# Nanobody substitutions against the acetylase RimI

The target is ribosomal protein S18 acetylase RimI from Microbacterium: MSPVLVRAATPDDSRCIANVHVISWRESHAGHVPDALSDLLDVELAASRWAARLRGETPPDAERLGDAWVALRANRIVGFSSAGPARDADLAGKVSELYALYVIAAHHGTGVGAALLDAALGSGAASLWVLADNPRARAFYGKHGFVPDGVTRRDDRWGGPLHEVRLRREDRPRRGQTSPCR

The starting nanobody, numbered sequentially along its chain: QVQLQESGGGLVQAGGSLRLTCALSERPFGAYLLGWFRQPPGKEREFVASLNIYSGKTHYTDSVKGRFTISRDNAENTLYLQMNSLKTEDTAVYYCAAFRPPEGNSVFPTQYWGQGTQVTVSS

The two are predicted to dock like this:
Amino acid sequence: MSPVLVRAATPDDSRCIANVHVISWRESHAGHVPDALSDLLDVELAASRWAARLRGETPPDAERLGDAWVALRANRIVGFSSAGPARDADLAGKVSELYALYVIAAHHGTGVGAALLDAALGSGAASLWVLADNPRARAFYGKHGFVPDGVTRRDDRWGGPLHEVRLRREDRPRRGQTSPCR
Amino acid sequence: QVQLQESGGGLVQAGGSLRLTCALSERPFGAYLLGWFRQPPGKEREFVASLNIYSGKTHYTDSVKGRFTISRDNAENTLYLQMNSLKTEDTAVYYCAAFRPPEGNSVFPTQYWGQGTQVTVSS
């Protein structure tokens, strides 16, 4: 497989990020999220929202996202990540939050996710939310020092549960990270 | 951001019909999912119906399929719930809601709620 390159996202990446986002989100959450919510994901809308964010604008109907990174193989975007200050009230000002990390299925288990995580968070303390019934994602984050911190959230109003757990990681010793060849 | 106000509730006999209206303070752009939820007496708020603004797809909880219809008037920025063949178990406070797409890793959408309108179905 071609080597992975990770770089900061630019507005020109917006459509590719949106494609990865919608496809990977559906793959990760199929059968675990009500169809009404899953059907809300649209590549064209996501592309316009990502373009606005990457230009430094706040989309009128979207949450602010932090810095974003893309992973490329053979000059094609195969994943992205995004992180910034923690948004939960009990963590505000204390740690970073990983807002997003997605890799297309063909590139799972090939080091892309680790490279994107490192670009977004470095060795710093961080939190994230993940679907409680997503064993692949939970195993991946566990390998990178994330453990449940006991906080969860649940919404049963949709005819089936939306259930997420919060994971946290403490500061890690640095290992001289300088490039995506890690 | 978007504000929602329900109206059209009231007292109606079983078998009757009622149309709920939800006025939105601004056009729901993006990939907003619009919906109706209800809170029966002594119970938790529960999903009733939703409308995806871009695809036009609708979803209904099983107990209302064939009786309730969600729709909207884009020109008036208004969401409707037409309720036919009403039953006493449809008695509840009905809430209009709007949801933005889940973003990032989270499956929890940003959500906006109206204040609710009472529907009472008498036997």
């Amino acid at each position: 497989m071609s080597p992975v390159l990770v770089r900061a996202a630019t507005p020109d990446d917006s459509r590719c990020i949106a494609n990865v986002h919608v496809i990977s989100w559906r793959e990760s959450h199929a059968g675990h999220v009500p169809d009404a919510l899953s059907d809300l994901l649209d590549v064209e809308l996501a592309a316009s929202r990502w373009a606005a964010r990457l230009r430094g604008e706040t989309p009128p109907d979207a949450e602010r996202l932090g810095d974003a990174w893309v992973a490329l193989r053979a000059n094609r975007i195969v994943g992205f990540s995004s992180a910034g200050p923690a948004r939960d009230a009990d963590l505000a000002g204390k740690v970073s939050e990983l807002y997003a990390l997605y890799v297309i299925a063909a590139h799972h288990g090939t080091g892309v996710g680790a490279a994107l995580l490192d670009a977004a968070l470095g060795s710093g303390a961080a939190s994230l939310w993940v679907l409680a019934d997503n064993p692949r994602a939970r195993a991946f984050y566990g390998k990178h020092g994330f453990v449940p911190d006991g906080v969860t959230r649940r919404d049963d109003r949709w005819g089936g549960p939306l259930h997420e757990v919060r994971l946290r990681r403490e500061d890690r010793p640095r290992r001289g990270q300088t490039s995506p060849c890690r | 951001q978007v504000q929602l106000q329900e109206s059209g509730g009231g007292l109606v006999q079983a078998g009757g019909s009622l149309r709920l209206t939800c006025a939105l303070s601004e056009r729901p752009f993006g990939a907003y999912l619009l919906g109706w939820f209800r809170q029966p007496p002594g119970k938790e708020r529960e999903f009733v119906a939703s409308l995806n603004i871009y695809s036009g797809k609708t979803h209904y909880t099983d107990s209302v399929k064939g009786r309730f219809t969600i729709s909207r008037d884009n020109a008036e920025n208004t969401l409707y719930l037409q309720m036919n063949s009403l039953k006493t178990e449809d008695t509840a406070v009905y809430y209009c809601a709007a949801f933005r797409p889940p973003e990032g890793n989270s499956v929890f959408p940003t959500q906006y709620w109206g204040q609710g309108t009472q529907v009472t179905v008498s036997s």

All structures and outcomes here are computed predictions, not experimental measurements.

## S50D and F108R

Built from the starting design, our first reference, this candidate is predicted to be the weaker binder. In CDR3, Phe108 lies against target residues 153–155, Leu162 and Glu164, whereas Arg108 packs only on Arg153 and brings positive charge near it and Arg157. CDR2 position 50 makes little contact either way, but framework Phe47 loses its hold on the target's Arg157 and Trp158. Either substitution could be responsible.

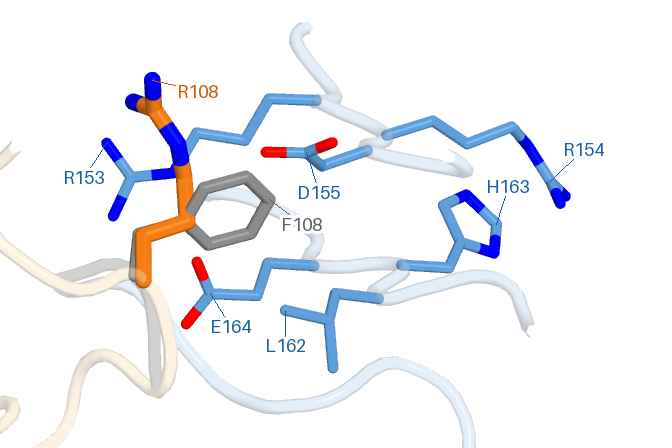
F108R beside target Arg153, Leu162 and Glu164, with the old side chain gray, the new one orange and target residues blue. Only one of the repeated predictions is pictured each time, with dashes for its possible hydrogen bonds; some don't hold up in repeat predictions, and the text doesn't count them.

## R100K and F108W

Bearing these CDR3 substitutions, the nanobody binds with about the same predicted strength. Trp108 keeps most of the phenylalanine's packing, while Lys100 gives up the arginine's hydrogen bond to the target's Asp61 backbone. The reference stays.

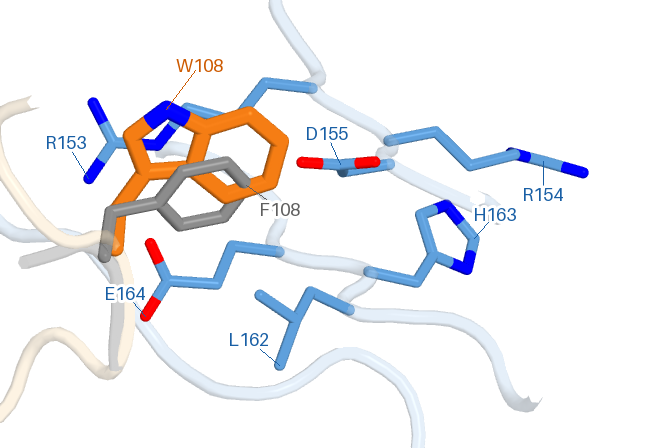
F108W with target Arg153, Asp155 and Leu162.

## P101L

The predicted binding outlook for P101L is positive. Pro101 in CDR3 only grazes the target, but leucine reaches Leu40 on a target helix, and the nanobody's Gln111 gains a hydrogen bond to Asp155. A longer nonpolar side chain probably suits this leucine-rich surface. This candidate becomes the reference.

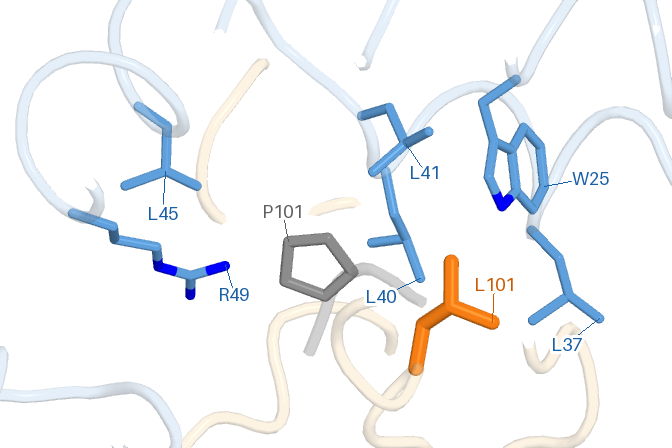
P101L among target Trp25, Leu37, Leu40 and Leu41.

## F99Y and F108N

This candidate looks like a far worse binder than the reference in the model. Tyr99 in CDR3 keeps the contact with target Trp158 and adds Leu40, while the nanobody's Leu33 loses Ala36 and Trp158. Asn108 trades broad packing for a hydrogen bond to target Glu164. Lost packing or a poorly accommodated tyrosine hydroxyl might explain the drop, but the pair cannot separate them.

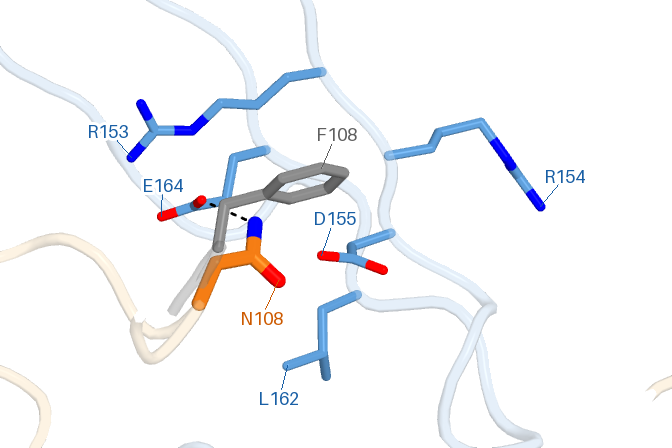
F108N with target Arg153, Leu162 and Glu164.

## E103R and G104I

With these CDR3 substitutions, the nanobody is expected to bind about as avidly as the reference. Reversing the charge at 103 swaps salt bridges with target Arg49 and Arg53 for one with Glu63, close to the like-charged Arg87 and Arg153. Ile104 adds packing on target His21, Trp50 and Arg53, but neighboring Asn105 loses two hydrogen bonds to the target backbone. Gains and losses may cancel, and neither substitution is kept.

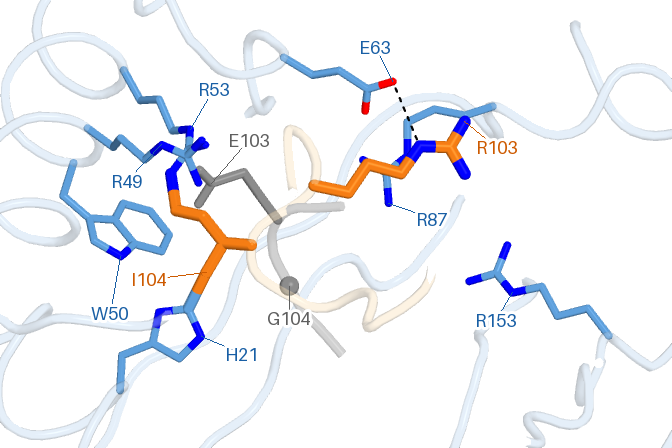
E103R and G104I with target His21, Arg49, Trp50, Arg53 and Glu63.

## T110Y

Built from the reference, the T110Y candidate is the stronger binder by prediction. In the reference, Thr110 of CDR3 has no lasting contact with the target. Tyrosine both packs against and hydrogen-bonds to Glu63 in a target loop, and the backbone of the nanobody's Glu103 bonds to that residue too. The longer reach plausibly secures this loop. Tyr110 joins Leu101 in the reference.

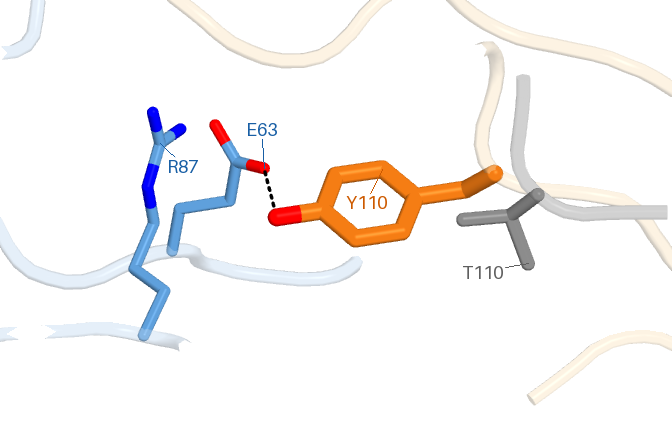
T110Y near target Glu63 and Arg87.

## L33G and G104T

Carrying this pair, the nanobody is predicted to bind more strongly. Glycine at CDR1 position 33 gives up packing on target Ala36, Leu40 and Trp158, but the nanobody's Phe47 now reaches Ala36, and its Phe99 reaches Leu37 and Leu40. Removing the leucine may let these rings settle closer. Thr104 also packs on target Tyr99, which glycine hardly touched. Neither substitution can be credited alone, and both enter the reference.

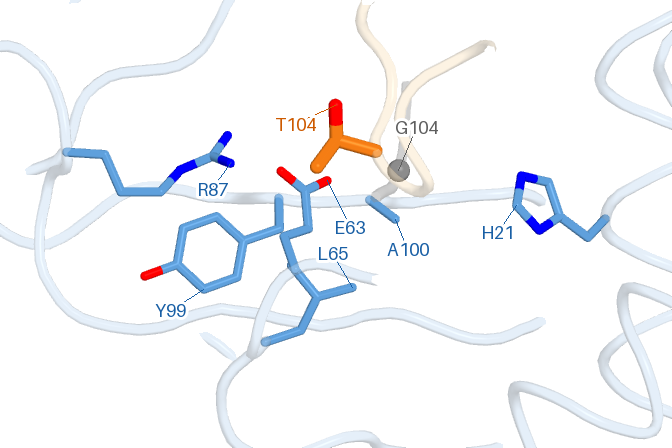
G104T with target His21, Tyr99 and Ala100.

## P109R

For P109R, the computed outlook is strongly negative. Pro109 in CDR3 rests on the target's Leu37 and Trp158. Arginine instead forms a salt bridge with Glu63, next to the like-charged Arg87. Farther away, the nanobody loses the Phe47 backbone bond to Arg157 and the Lys57 salt bridge to Asp39. Proline probably both fills a nonpolar site and holds the loop in shape, so it stays.

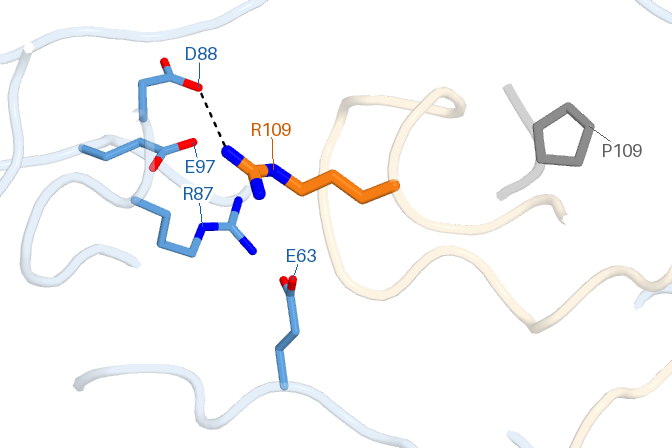
P109R near target Glu63 and Arg87, with the old binder laid onto the new pose.

## F108R

On its own, F108R looks neither better nor worse than the reference in the prediction. Broad packing again shrinks to target Arg153, despite the like charge, while the nanobody's Val107 picks up Leu162. The contacts do not explain this tolerance. It points toward S50D as the liability in the first candidate, although the reference has changed since then. Phe108 is retained.

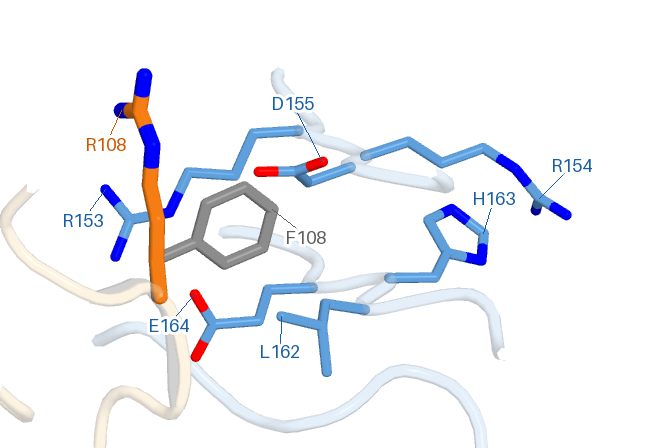
F108R with target Arg153, Asp155, Leu162 and Glu164.

## Y54W and H59N

This CDR2 candidate should, by the model, bind about as avidly as the reference. Trp54 keeps the tyrosine's packing on target Leu45 but loses Asp42. Asn59 drops target Ala36 while preserving the histidine's contact with Asp35 and hydrogen bond to Asp39, which may be enough here. The reference is unchanged.

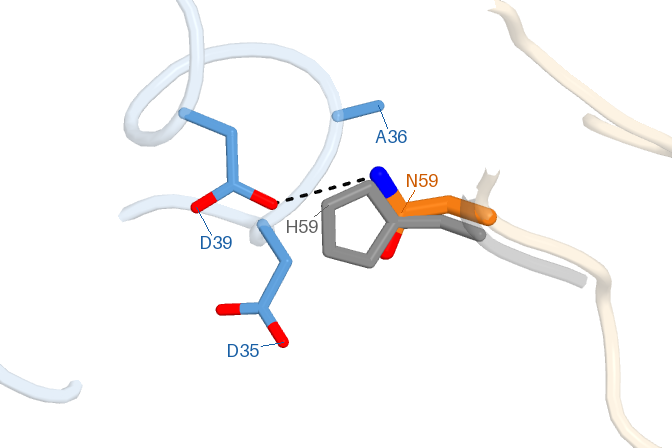
H59N with target Asp35, Ala36 and Asp39.

## N52F

Made from the reference, the N52F candidate is predicted to be the weaker binder. Asn52 in CDR2 hydrogen-bonds to the backbone of target Asp39. Phenylalanine replaces that bond with packing on Asp39, Leu40, Asp42 and Leu45. More contact need not mean a better fit: a bulky nonpolar ring may sit poorly beside two acidic residues. Asn52 stays.

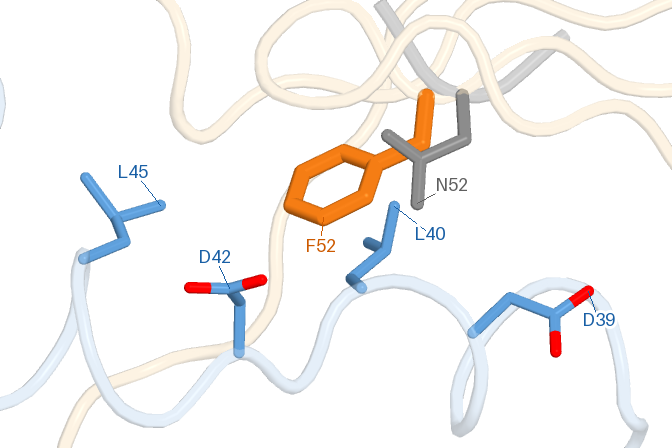
N52F with target Asp39, Leu40, Asp42 and Leu45.

## F108L and Y110S

Bearing these substitutions, the nanobody shows essentially unchanged predicted binding. Leu108 still packs on target Arg153, Leu162 and Glu164. Ser110 only brushes Glu63, and the nanobody's Gln111 loses its bond to Arg157. Given the earlier gain from Tyr110, the contacts leave this tie unexplained. Neither substitution is adopted.

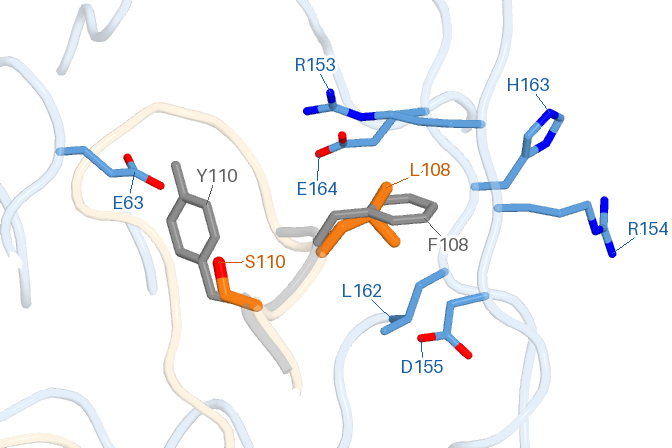
F108L and Y110S with target Glu63, Arg153, Leu162 and Glu164.

## Y54W

The predicted outlook for Y54W alone is neutral. Tryptophan packs on target Leu45 as tyrosine does, and contacts Asp42 through a hydrogen bond instead of packing. Elsewhere, the nanobody's Glu103 loses its salt bridge to Arg53. Either ring seems adequate, and the reference keeps Tyr54.

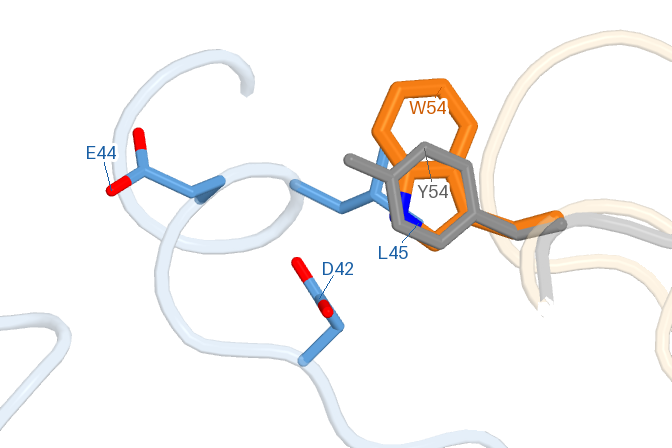
Y54W with target Asp42, Glu44 and Leu45.

## N52P

In the model, N52P looks like neither a better nor a worse binder than the reference. Proline loses the hydrogen bond to the target's Asp39 backbone and scarcely reaches Leu40, and the nanobody's Lys57 loses its salt bridge to Asp39. The setback with N52F therefore more likely reflects bulk than the missing bond. Asn52 remains.

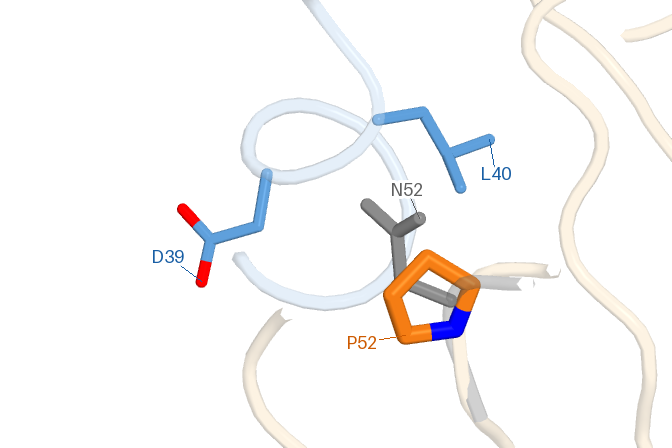
N52P near target Asp39 and Leu40.

## L101I and E103F

With this pair, the nanobody is expected to match the reference in binding strength. Ile101 covers the same target residues as leucine: Trp25, Leu37, Leu40 and Leu41. Phe103 gives up the salt bridges to target Arg49 and Arg53, but packs on His21, Ala46 and Arg49 and keeps the backbone bond to Glu63. Packing may make up for the lost charge pairing. Neither substitution is carried forward.

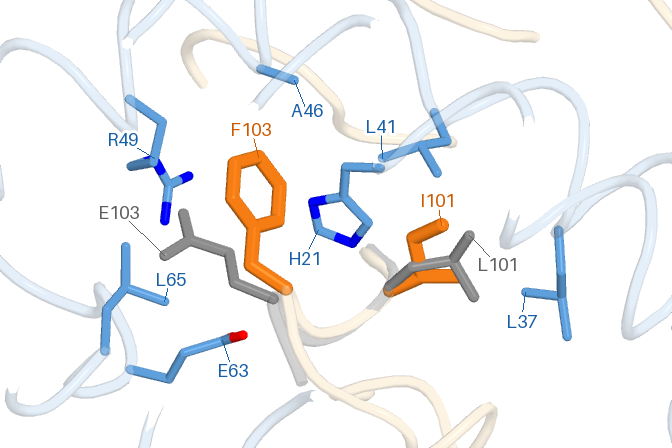
E103F and L101I with target His21, Leu37, Leu41, Ala46 and Arg49.

## What the predictions favor against RimI

The best design combines L33G, P101L, G104T and T110Y. It has a confidently modelled interface and is predicted to bind far better than the start: QVQLQESGGGLVQAGGSLRLTCALSERPFGAYGLGWFRQPPGKEREFVASLNIYSGKTHYTDSVKGRFTISRDNAENTLYLQMNSLKTEDTAVYYCAAFRLPETNSVFPYQYWGQGTQVTVSS

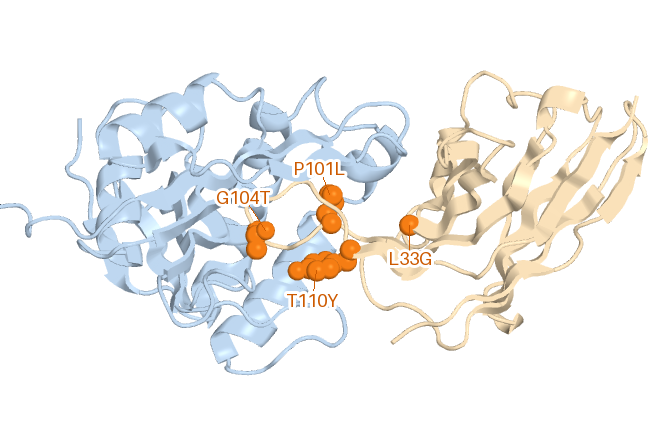
The final complex, with the target pale blue, the nanobody pale orange and side chains that differ from the start as orange spheres.

The predictions favor nonpolar CDR3 side chains against the target's Trp25, Leu37, Leu40, Leu41 and Trp158: Phe99, leucine or isoleucine at 101, and Pro109. They also favor Gly33 together with Thr104, and Tyr110 against target Glu63, although serine there ties when paired with Leu108.

Several contacts come from positions that were never varied, so their importance is untested. Nanobody residues 105–107 hydrogen-bond to the target's Tyr99, Tyr141, Arg153 and Glu164, framework Phe37 and Phe47 meet Arg157 and Trp158, and Lys57 pairs with Asp39.

There is more freedom elsewhere in the nanobody. Position 54 accepts tyrosine or tryptophan, 52 accepts asparagine or proline, and 103 and 108 tolerate quite different side chains, though mostly in paired substitutions. The predictions argue against a bulky ring at 52, arginine at 109, the F99Y and F108N combination and, less certainly, aspartate at 50.